Researcher: The target is the twitching motility protein PilT from Vulcanisaeta: MNIERIVILDTSAILHSRDLRPLTAMGHLSTTNYVVNELKDARAAVVPEVLNIDVYDISAKEVALARRNYHLPKLLSDTDVSLIVLAMRFRDEKPVVITDDSLLIKFLKKLGIEYLVIFLRRH

The starting nanobody, with both chains numbered sequentially, is: QVQLQESGGGLVQPGGSLRLSCAASGFAVSDAEMRWYRQAPGEEREFVAFISASGIYTNYADSVKGRFTISRDNGKNTLYLQMNSLKPEDTAVYFCVAALEDRPPSWGQGTQVTVSS

Predicted structure:
């Protein structure tokens, strides 16, 4: 029996969404420790635990390995690479990455990872 | 070689408490994201609780928040679910689940929890 589809949220998806509940219809909300650290650095009022988001631990070693294995450029942030790591870890769960970052989307397409573009609140 | 063995289920009165254990072998619990799921007769499996590999991050279903606590003991390689203020609607088979790289999630066989007068 399969676990729910994994819905992976980037920083902007968490910061700019007024309500994440519609995304739960797609599957189980998840993110990485790198995203959480960006939220804390931005002094965001939103904490993933409060929003019922599963936070996965991605190590710096895993980020470095993914850059080599998938030929990911330096321009792609460690946070964005962490999302790719999570998606590839659970590719059999048909993950979807929620992002509007065009550089990240470029590599999601190359790797065959599904994505959904959301409307950013901040323009 | 990955195995998960749940224990600690049983019959308990409403308002009572139980602690479930999940002994892991073939991997370190500190290397995995782990979850508890439950399934009542005739229903789909329901998410209960999550703990990250570091143990820093947890998440709970709304129906159990404030009553259940997920934890683990890395030295015993064991995951726990402390269940307090139990209700009849908590009656289910409880499964521990490990998310491991490069393979489907590993499931235990489950342990029965029955909450009734």
């Amino acid at each position: 029996m399969n676990i729910e589809r994994i819905v992976i949220l980037d920083t902007s998806a968490i910061l700019h969404s007024r309500d994440l509940r519609p995304l739960t219809a797609m599957g189980h909300l998840s993110t990485t420790n790198y995203v959480v650290n960006e939220l804390k650095d931005a002094r965001a009022a939103v904490v993933p635990e409060v929003l019922n988001i599963d936070v996965y631990d991605i190590s710096a070693k895993e980020v470095a390995l993914a850059r080599r294995n998938y030929h990911l450029p330096k321009l792609l942030s460690d946070t964005d690479v962490s999302l790719i790591v999570l998606a590839m870890r659970f590719r059999d769960e048909k993950p979807v990455v929620i992002t509007d970052d065009s550089l990240l989307i470029k590599f999601l397409k190359k790797l065959g990872i599904e994505y959904l573009v959301i409307f950013l609140r901040r323009h | 070689q990955v195995q998960l063995q749940e224990s600690g289920g049983g019959l308990v009165q409403p308002g009572g408490s139980l602690r479930l254990s999940c002994a892991a072998s073939g991997f370190a619990v500190s290397d995995a994201e782990m979850r508890w799921y439950r399934q009542a007769p005739g229903e789909e499996r329901e998410f209960v609780a999550f703990i990250s590999a570091s143990g820093i991050y947890t998440n709970y279903a709304d129906s159990v928040k404030g009553r259940f606590t997920i934890s683990r003991d890395n030295g015993k390689n064991t995951l726990y679910l402390q269940m307090n203020s139990l209700k009849p609607e908590d009656t289910a088979v409880y499964f521990c689940v490990a998310a491991l790289e490069d393979r489907p999630p590993s499931w235990g066989q489950g342990t029965q929890v029955t909450v009734s007068s």

Modeller: Every structure here, and every gain or loss in binding, is a computational estimate rather than a measurement.

Researcher: How would binding shift if the binder took on R35W and F50P?

Modeller: It is predicted to weaken sharply, with no reliable pose. In the starting design, Arg35 in CDR1 forms a salt bridge with target Asp54 and a hydrogen bond to target Tyr56. Phe50 in CDR2 rests on target Asp54 and Val55. Tryptophan removes the charge, and proline may distort the binder's strand. The start remains the incumbent.

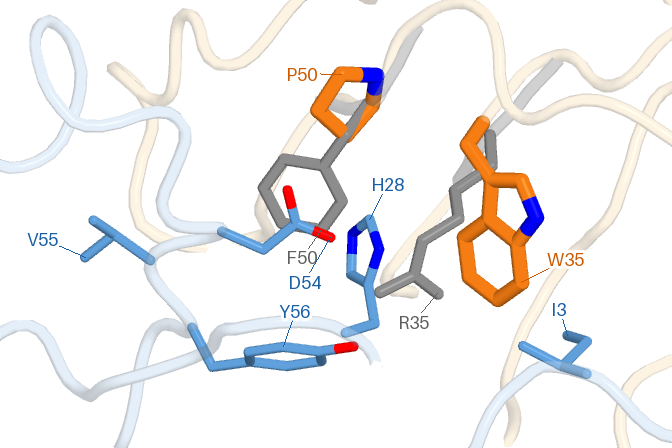
R35W and F50P are overlaid on the earlier pose near target Asp54, Val55 and Tyr56, with old side chains gray, new ones orange and target residues blue. In every panel, a dashed line is a polar contact in that particular model; the text follows the consensus of the predictions, so the two can differ.

Researcher: Do Y57V, D102E and P105V compromise recognition?

Modeller: Yes, severely, according to the prediction. Binder Tyr57 in CDR2 covers target Asn33, Val55 and Asp57, a span valine probably cannot match. In CDR3, Asp102 only grazes target Arg89, while Pro105 meets target Ile3. No dependable complex emerges to separate the three effects.

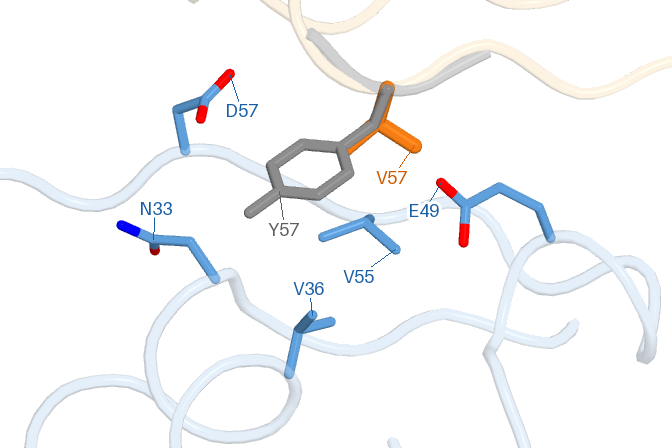
Y57V is overlaid on the earlier pose near target Asn33, Val55 and Asp57.

Researcher: Imagine the incumbent with only E33Y, S52R and A53R. How would affinity compare?

Modeller: Predicted affinity is much lower, and the placement is uncertain. Glu33 in CDR1 pairs with target Arg89, while Ser52 and the backbone of Ala53 in CDR2 hydrogen-bond to target Asp57. Arginines might seem suited to that aspartate, but three bulky replacements may crowd the site, and tyrosine cannot keep the salt bridge.

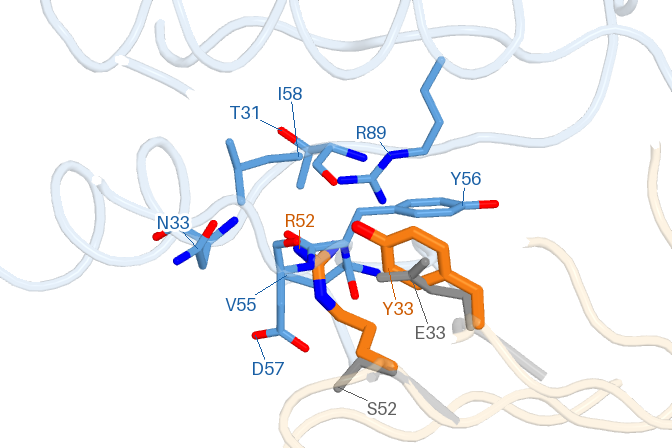
E33Y and S52R are overlaid on the earlier pose near target Tyr56, Asp57 and Arg89.

Researcher: How's binding affected by A53I, Y57D, N59W and P105G?

Modeller: Very negatively in the model, which settles on no pose. Asn59 in CDR2 hydrogen-bonds to target Asp54 and the backbone of target Asn52, which tryptophan is unlikely to reproduce. Y57D also puts an acid near target Asp57. The other two edits could contribute as well.

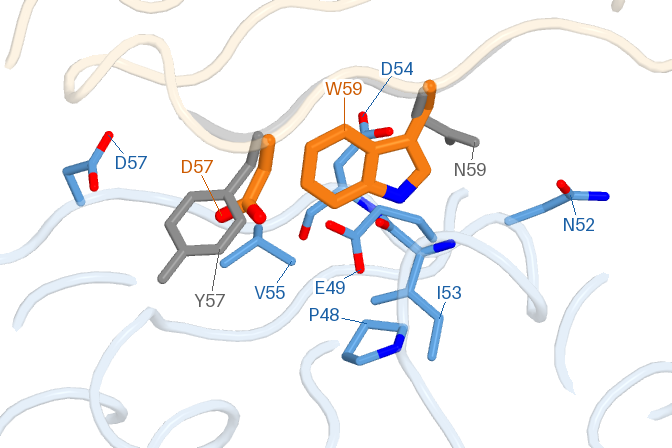
N59W and Y57D are overlaid on the earlier pose near target Asn52, Asp54 and Asp57.

Researcher: What would R35H, S54H and Y57W do to binding?

Modeller: It would likely weaken greatly. Binder Ser54 in CDR2 hydrogen-bonds to target Asp57, and histidine may not fit there. Binder position 35 loses reach and most of its charge, while 57 gains bulk. Without a trustworthy pose, these remain guesses.

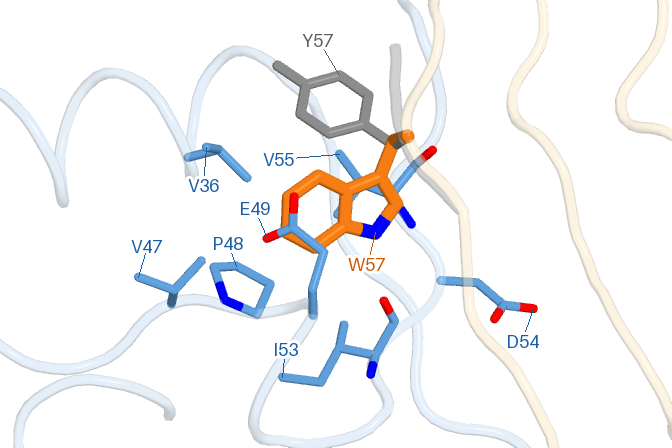
Y57W is overlaid on the earlier pose near target Val36, Ile53 and Val55.

Researcher: Does recognition suffer with R35Y and N59T?

Modeller: Yes, a large loss is predicted, with no convincing complex. Both original side chains bond to target Asp54. Tyrosine is uncharged and threonine is short, so the pair may leave that acid without good partners.

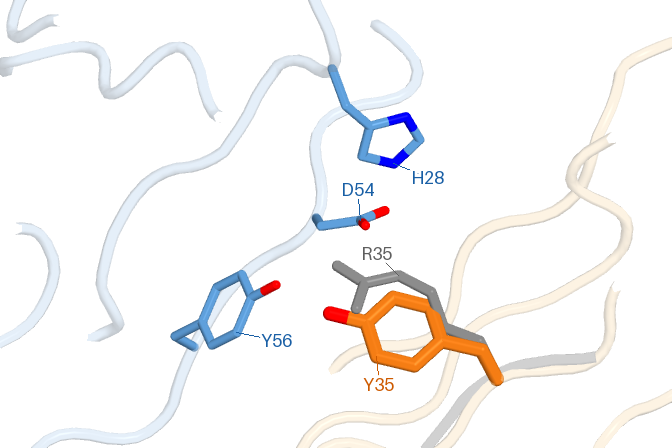
R35Y is overlaid on the earlier pose near target His28, Asp54 and Tyr56.

Researcher: Suppose only E33D, R35S and A53K differ from the incumbent. How does affinity compare?

Modeller: Predicted affinity is higher, making this the new incumbent. Binder Asp33 keeps its contacts with target Tyr56 and Arg89 and adds a hydrogen bond to the backbone of target Asp57. Binder Lys53 also bonds to that backbone and forms a salt bridge with target Glu62, despite lying near positive Arg89. Ser35 makes no lasting contact, so the binder's Arg35 is dispensable in this combination. The added polar contacts plausibly outweigh its loss.

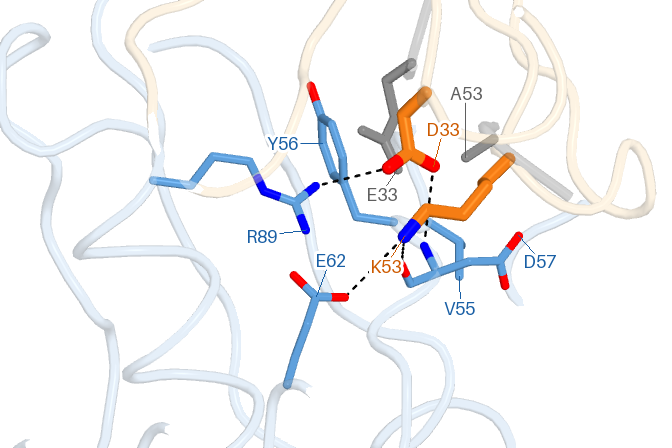
E33D and A53K are shown with target Tyr56, Asp57, Glu62 and Arg89.

Researcher: What happens to binding with F50M, K53Q, N59R and E101Y?

Modeller: It drops steeply in the prediction, leaving no credible pose. Glutamine gives up the new salt bridge, methionine replaces the ring lying across target residues 54 to 56, and arginine may overreach the site of binder Asn59. Removing Glu101 in CDR3 might ease repulsion from target Glu62, but any such benefit is hidden.

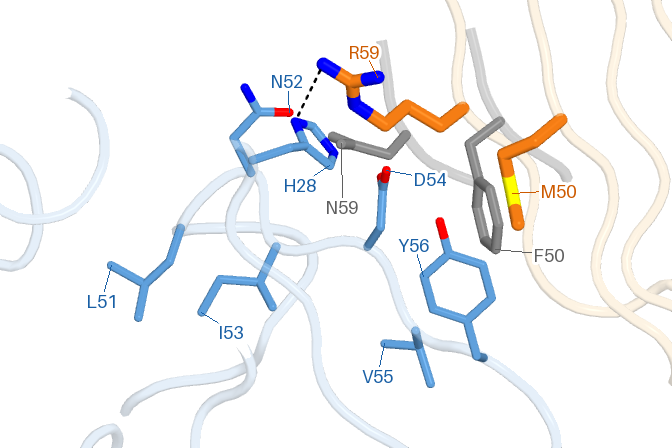
N59R and F50M are shown with target Asn52, Asp54, Val55 and Tyr56.

Researcher: How would binding shift with I56K and P104K?

Modeller: It would probably strengthen, and both edits carry forward. In CDR3, Pro104 only brushes target Arg89 and Asp92, whereas Lys104 lies against Asp92 and forms a salt bridge. In CDR2, Ile56 has no stable contact, and Lys56 merely comes near the like-charged target Lys40. That makes the salt bridge the likelier cause, though neither edit appears alone.

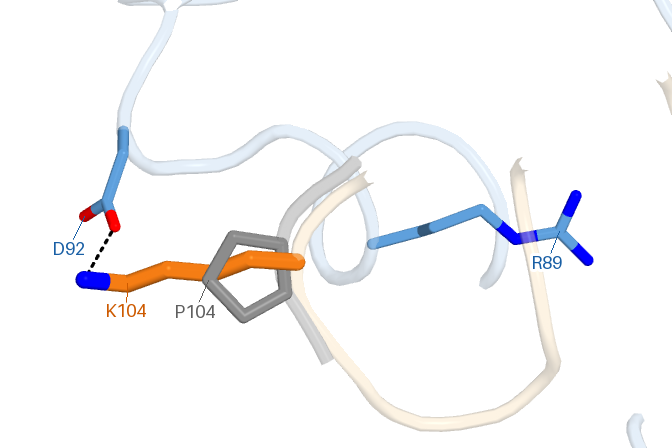
P104K is shown with target Arg89 and Asp92.

Researcher: Do D33M and F50P compromise recognition?

Modeller: Yes, heavily, and the model cannot place the binder with confidence. Methionine cannot make Asp33's bonds to target Arg89 and the Asp57 backbone. Proline again removes the ring covering the target strand at 54 to 56.

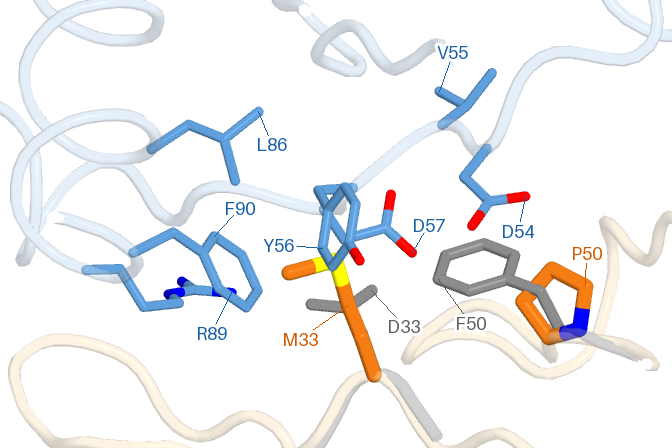
D33M and F50P are overlaid on the earlier pose near target Tyr56, Asp57 and Arg89.

Researcher: Picture the incumbent with just Y57N and E101H. How would affinity compare?

Modeller: It is computed to be much lower. Binder Asn57 gains hydrogen bonds to the backbone of target Ile53 and Val55 but loses the tyrosine's contact with target Val36. His101 avoids repelling target Glu62 but loses a hydrogen bond to target Ser59. Binder Ser52 also lets go of target Asp57. With gains on both sides of the ledger, the contacts do not fully explain so large a drop.

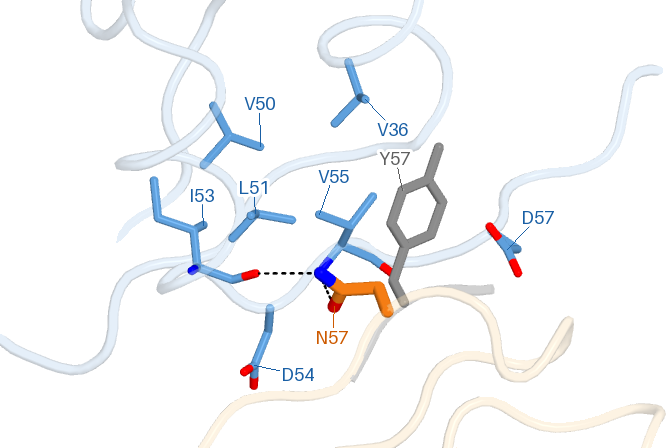
Y57N is shown with target Val36, Ile53 and Val55.

Researcher: How's binding affected by F50K, Y57I, V97M and A99Q?

Modeller: The prediction is strongly negative, with no settled pose. Both CDR2 rings disappear, and lysine may bury a charge against target Val55 and Tyr56. The binder's Val97 and Ala99 in CDR3 have little or no target contact, though enlarging them could cause crowding.

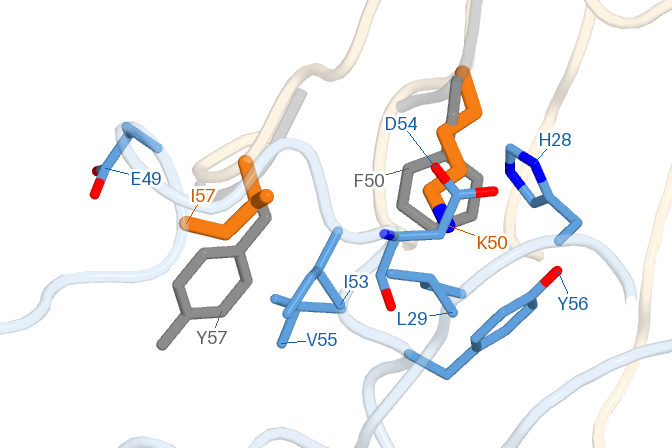
Y57I and F50K are overlaid on the earlier pose near target Asp54, Val55 and Tyr56.

Researcher: Which way would binding move with S52G, D102G, R103G and P105A?

Modeller: It is expected to strengthen, giving a new incumbent. Binder Asp102 and Arg103 hardly reach the target, but the backbones of Gly102 and Gly103 hydrogen-bond to target Glu62 and Arg89 respectively. Ala105 stays against target Phe90 and adds a backbone-to-backbone bond with Arg89; unlike proline, it has an amide hydrogen to offer. Framework Glu44 also settles against target residues 2 to 4. A more pliable CDR3 seems to repay the loss of binder Ser52's bond to target Asp57 and binder Asp33's salt bridge.

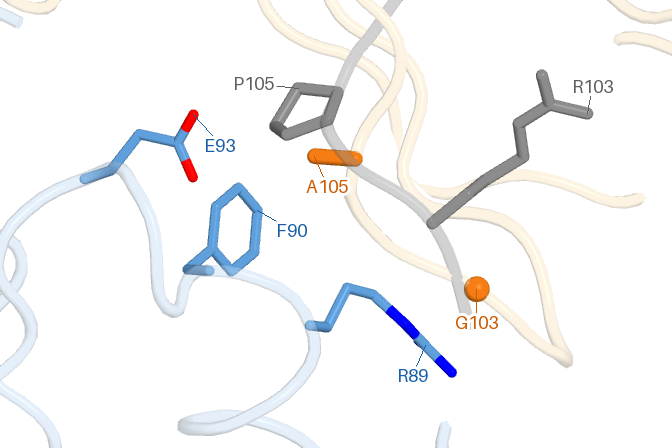
P105A and R103G are shown with target Arg89, Phe90 and Glu93.

Researcher: Is recognition compromised by G102D, G103R, K104P and A105P?

Modeller: Yes, the predicted loss is large. Restoring the original CDR3 removes those backbone bonds and the salt bridge to target Asp92, and the framework loses contacts at the target's N-terminus. Binder Asp33 regains target Arg89, apparently without compensating. Since binder Gly52 stays, this supports the value of the four CDR3 residues as a group.

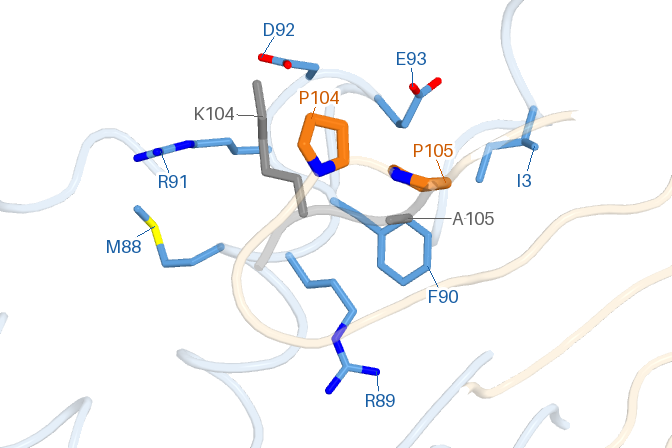
A105P and K104P are shown with target Arg89, Phe90, Arg91 and Asp92.

Researcher: Imagine only F50L and A105D added to the incumbent. Where would affinity stand?

Modeller: Far lower, by prediction, and without a reliable pose. Leucine is hydrophobic but lacks the flat face that binder Phe50 lays on the target strand. Aspartate brings a charge to where binder Ala105 meets the nonpolar target Phe90.

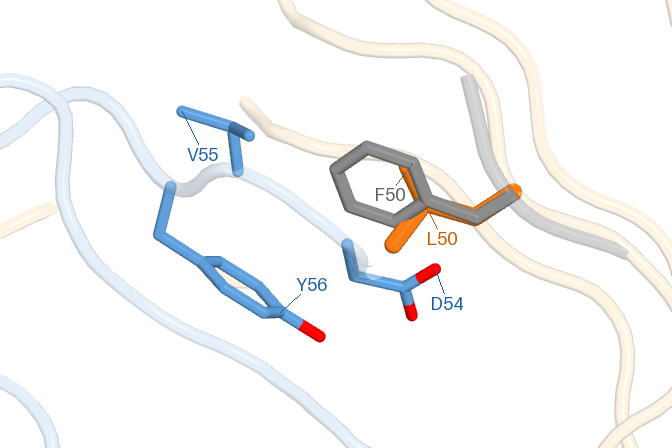
F50L is overlaid on the earlier pose near target Asp54, Val55 and Tyr56.

Researcher: How do D33K, E101Q, K104E and A105Q affect binding?

Modeller: Very unfavorably in the model, which finds no clear placement. Glu104 would face target Asp92 with the same charge, and Lys33 could repel target Arg89. The two glutamines alter binder positions that touch target Ser59, Glu62 and Phe90, so the charge reversals may not be the whole story.

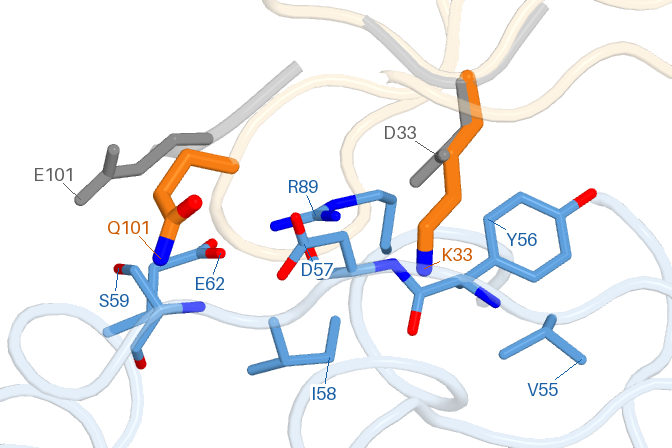
D33K and E101Q are overlaid on the earlier pose near target Asp57, Ser59, Glu62 and Arg89.

Researcher: How would binding shift with D33T, Y57F, E101L and K104M?

Modeller: It would likely weaken a great deal, and the pose becomes uncertain. Phenylalanine could still cover target Val55, but the other edits remove three charged groups that bond to the target's Asp57 backbone, Ser59 and Asp92. Hydrophobic bulk is probably a poor substitute for them.

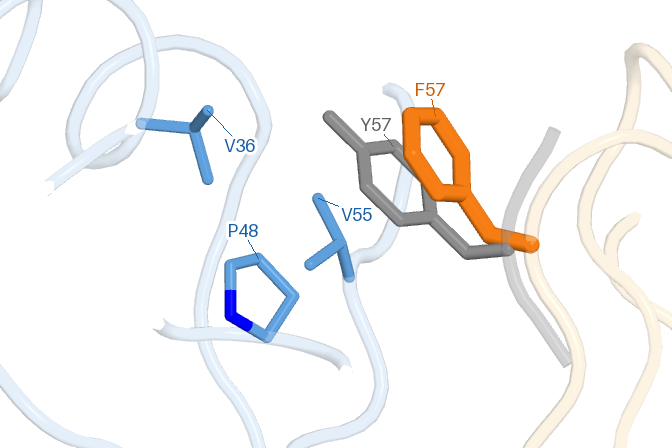
Y57F is overlaid on the earlier pose near target Val36, Pro48 and Val55.

Researcher: Do F50Y and K104E compromise recognition?

Modeller: Yes, markedly, with no dependable complex predicted. Tyrosine keeps the binder's ring and adds only a hydroxyl, whereas glutamate turns attraction to target Asp92 into repulsion. The reversal is the more obvious suspect, but the hydroxyl may also fit poorly.

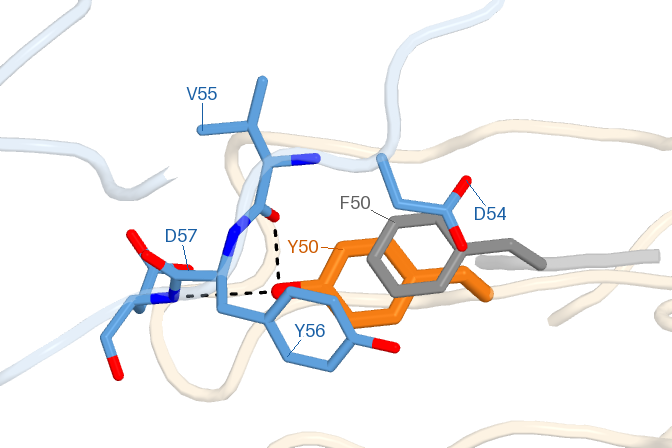
F50Y is shown with target Asp54, Val55, Tyr56 and Asp57.

Researcher: Take the incumbent with only F50V and A105S. How would affinity compare?

Modeller: It is predicted to be much lower, again with no firm pose. Valine is probably too short to cover target residues 54 to 56. Serine could keep binder Ala105's backbone bond but adds polarity beside target Phe90.

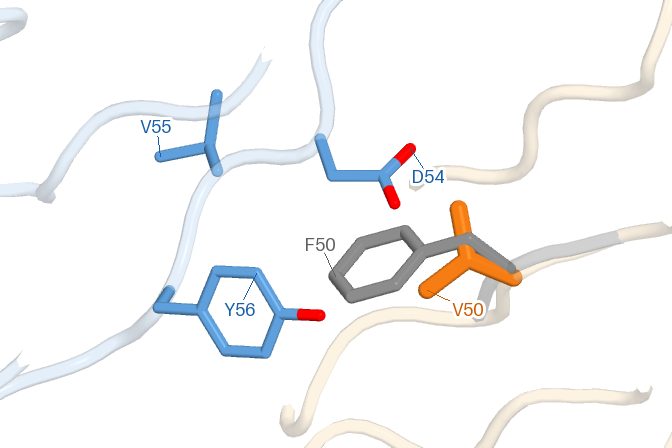
F50V is overlaid on the earlier pose near target Asp54, Val55 and Tyr56.

Researcher: Which design comes out best overall?

Modeller: The one carrying E33D, R35S, S52G, A53K, I56K, D102G, R103G, P104K and P105A. It has a confidently modelled interface and is predicted to bind far better than the start: QVQLQESGGGLVQPGGSLRLSCAASGFAVSDADMSWYRQAPGEEREFVAFIGKSGKYTNYADSVKGRFTISRDNGKNTLYLQMNSLKPEDTAVYFCVAALEGGKASWGQGTQVTVSS

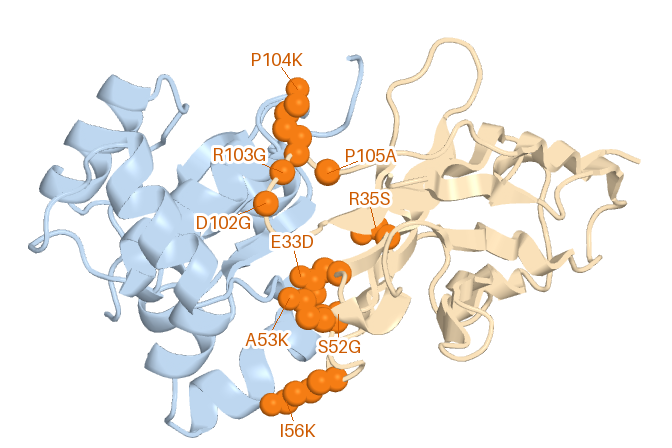
The final complex has the target in pale blue, the binder in pale orange and the changed side chains as orange spheres.

Researcher: What does this target want from a binder?

Modeller: Along target residues 52 to 57, the predictions favor aromatic cover from binder Phe50 and Tyr57, with hydrogen bonds from Asn59 to target Asp54 and from Asp33 and Lys53 to the target's Asp57 backbone. Around target residues 89 to 92, they favor a flexible CDR3 that bonds through its backbone, with glycines at 102 and 103, alanine at 105 against target Phe90, and lysine at 104 for target Asp92. Binder Glu101 bonds to target Ser59, while framework Tyr37, Glu44, Arg45, Phe47 and Trp107 hold the target's N-terminal stretch.

The predictions argue against replacing binder Phe50, Tyr57 or Asn59, putting an acid at 104, or restoring the original proline-containing CDR3. Every step combines edits, so these preferences are firmer for the groups than for any single residue.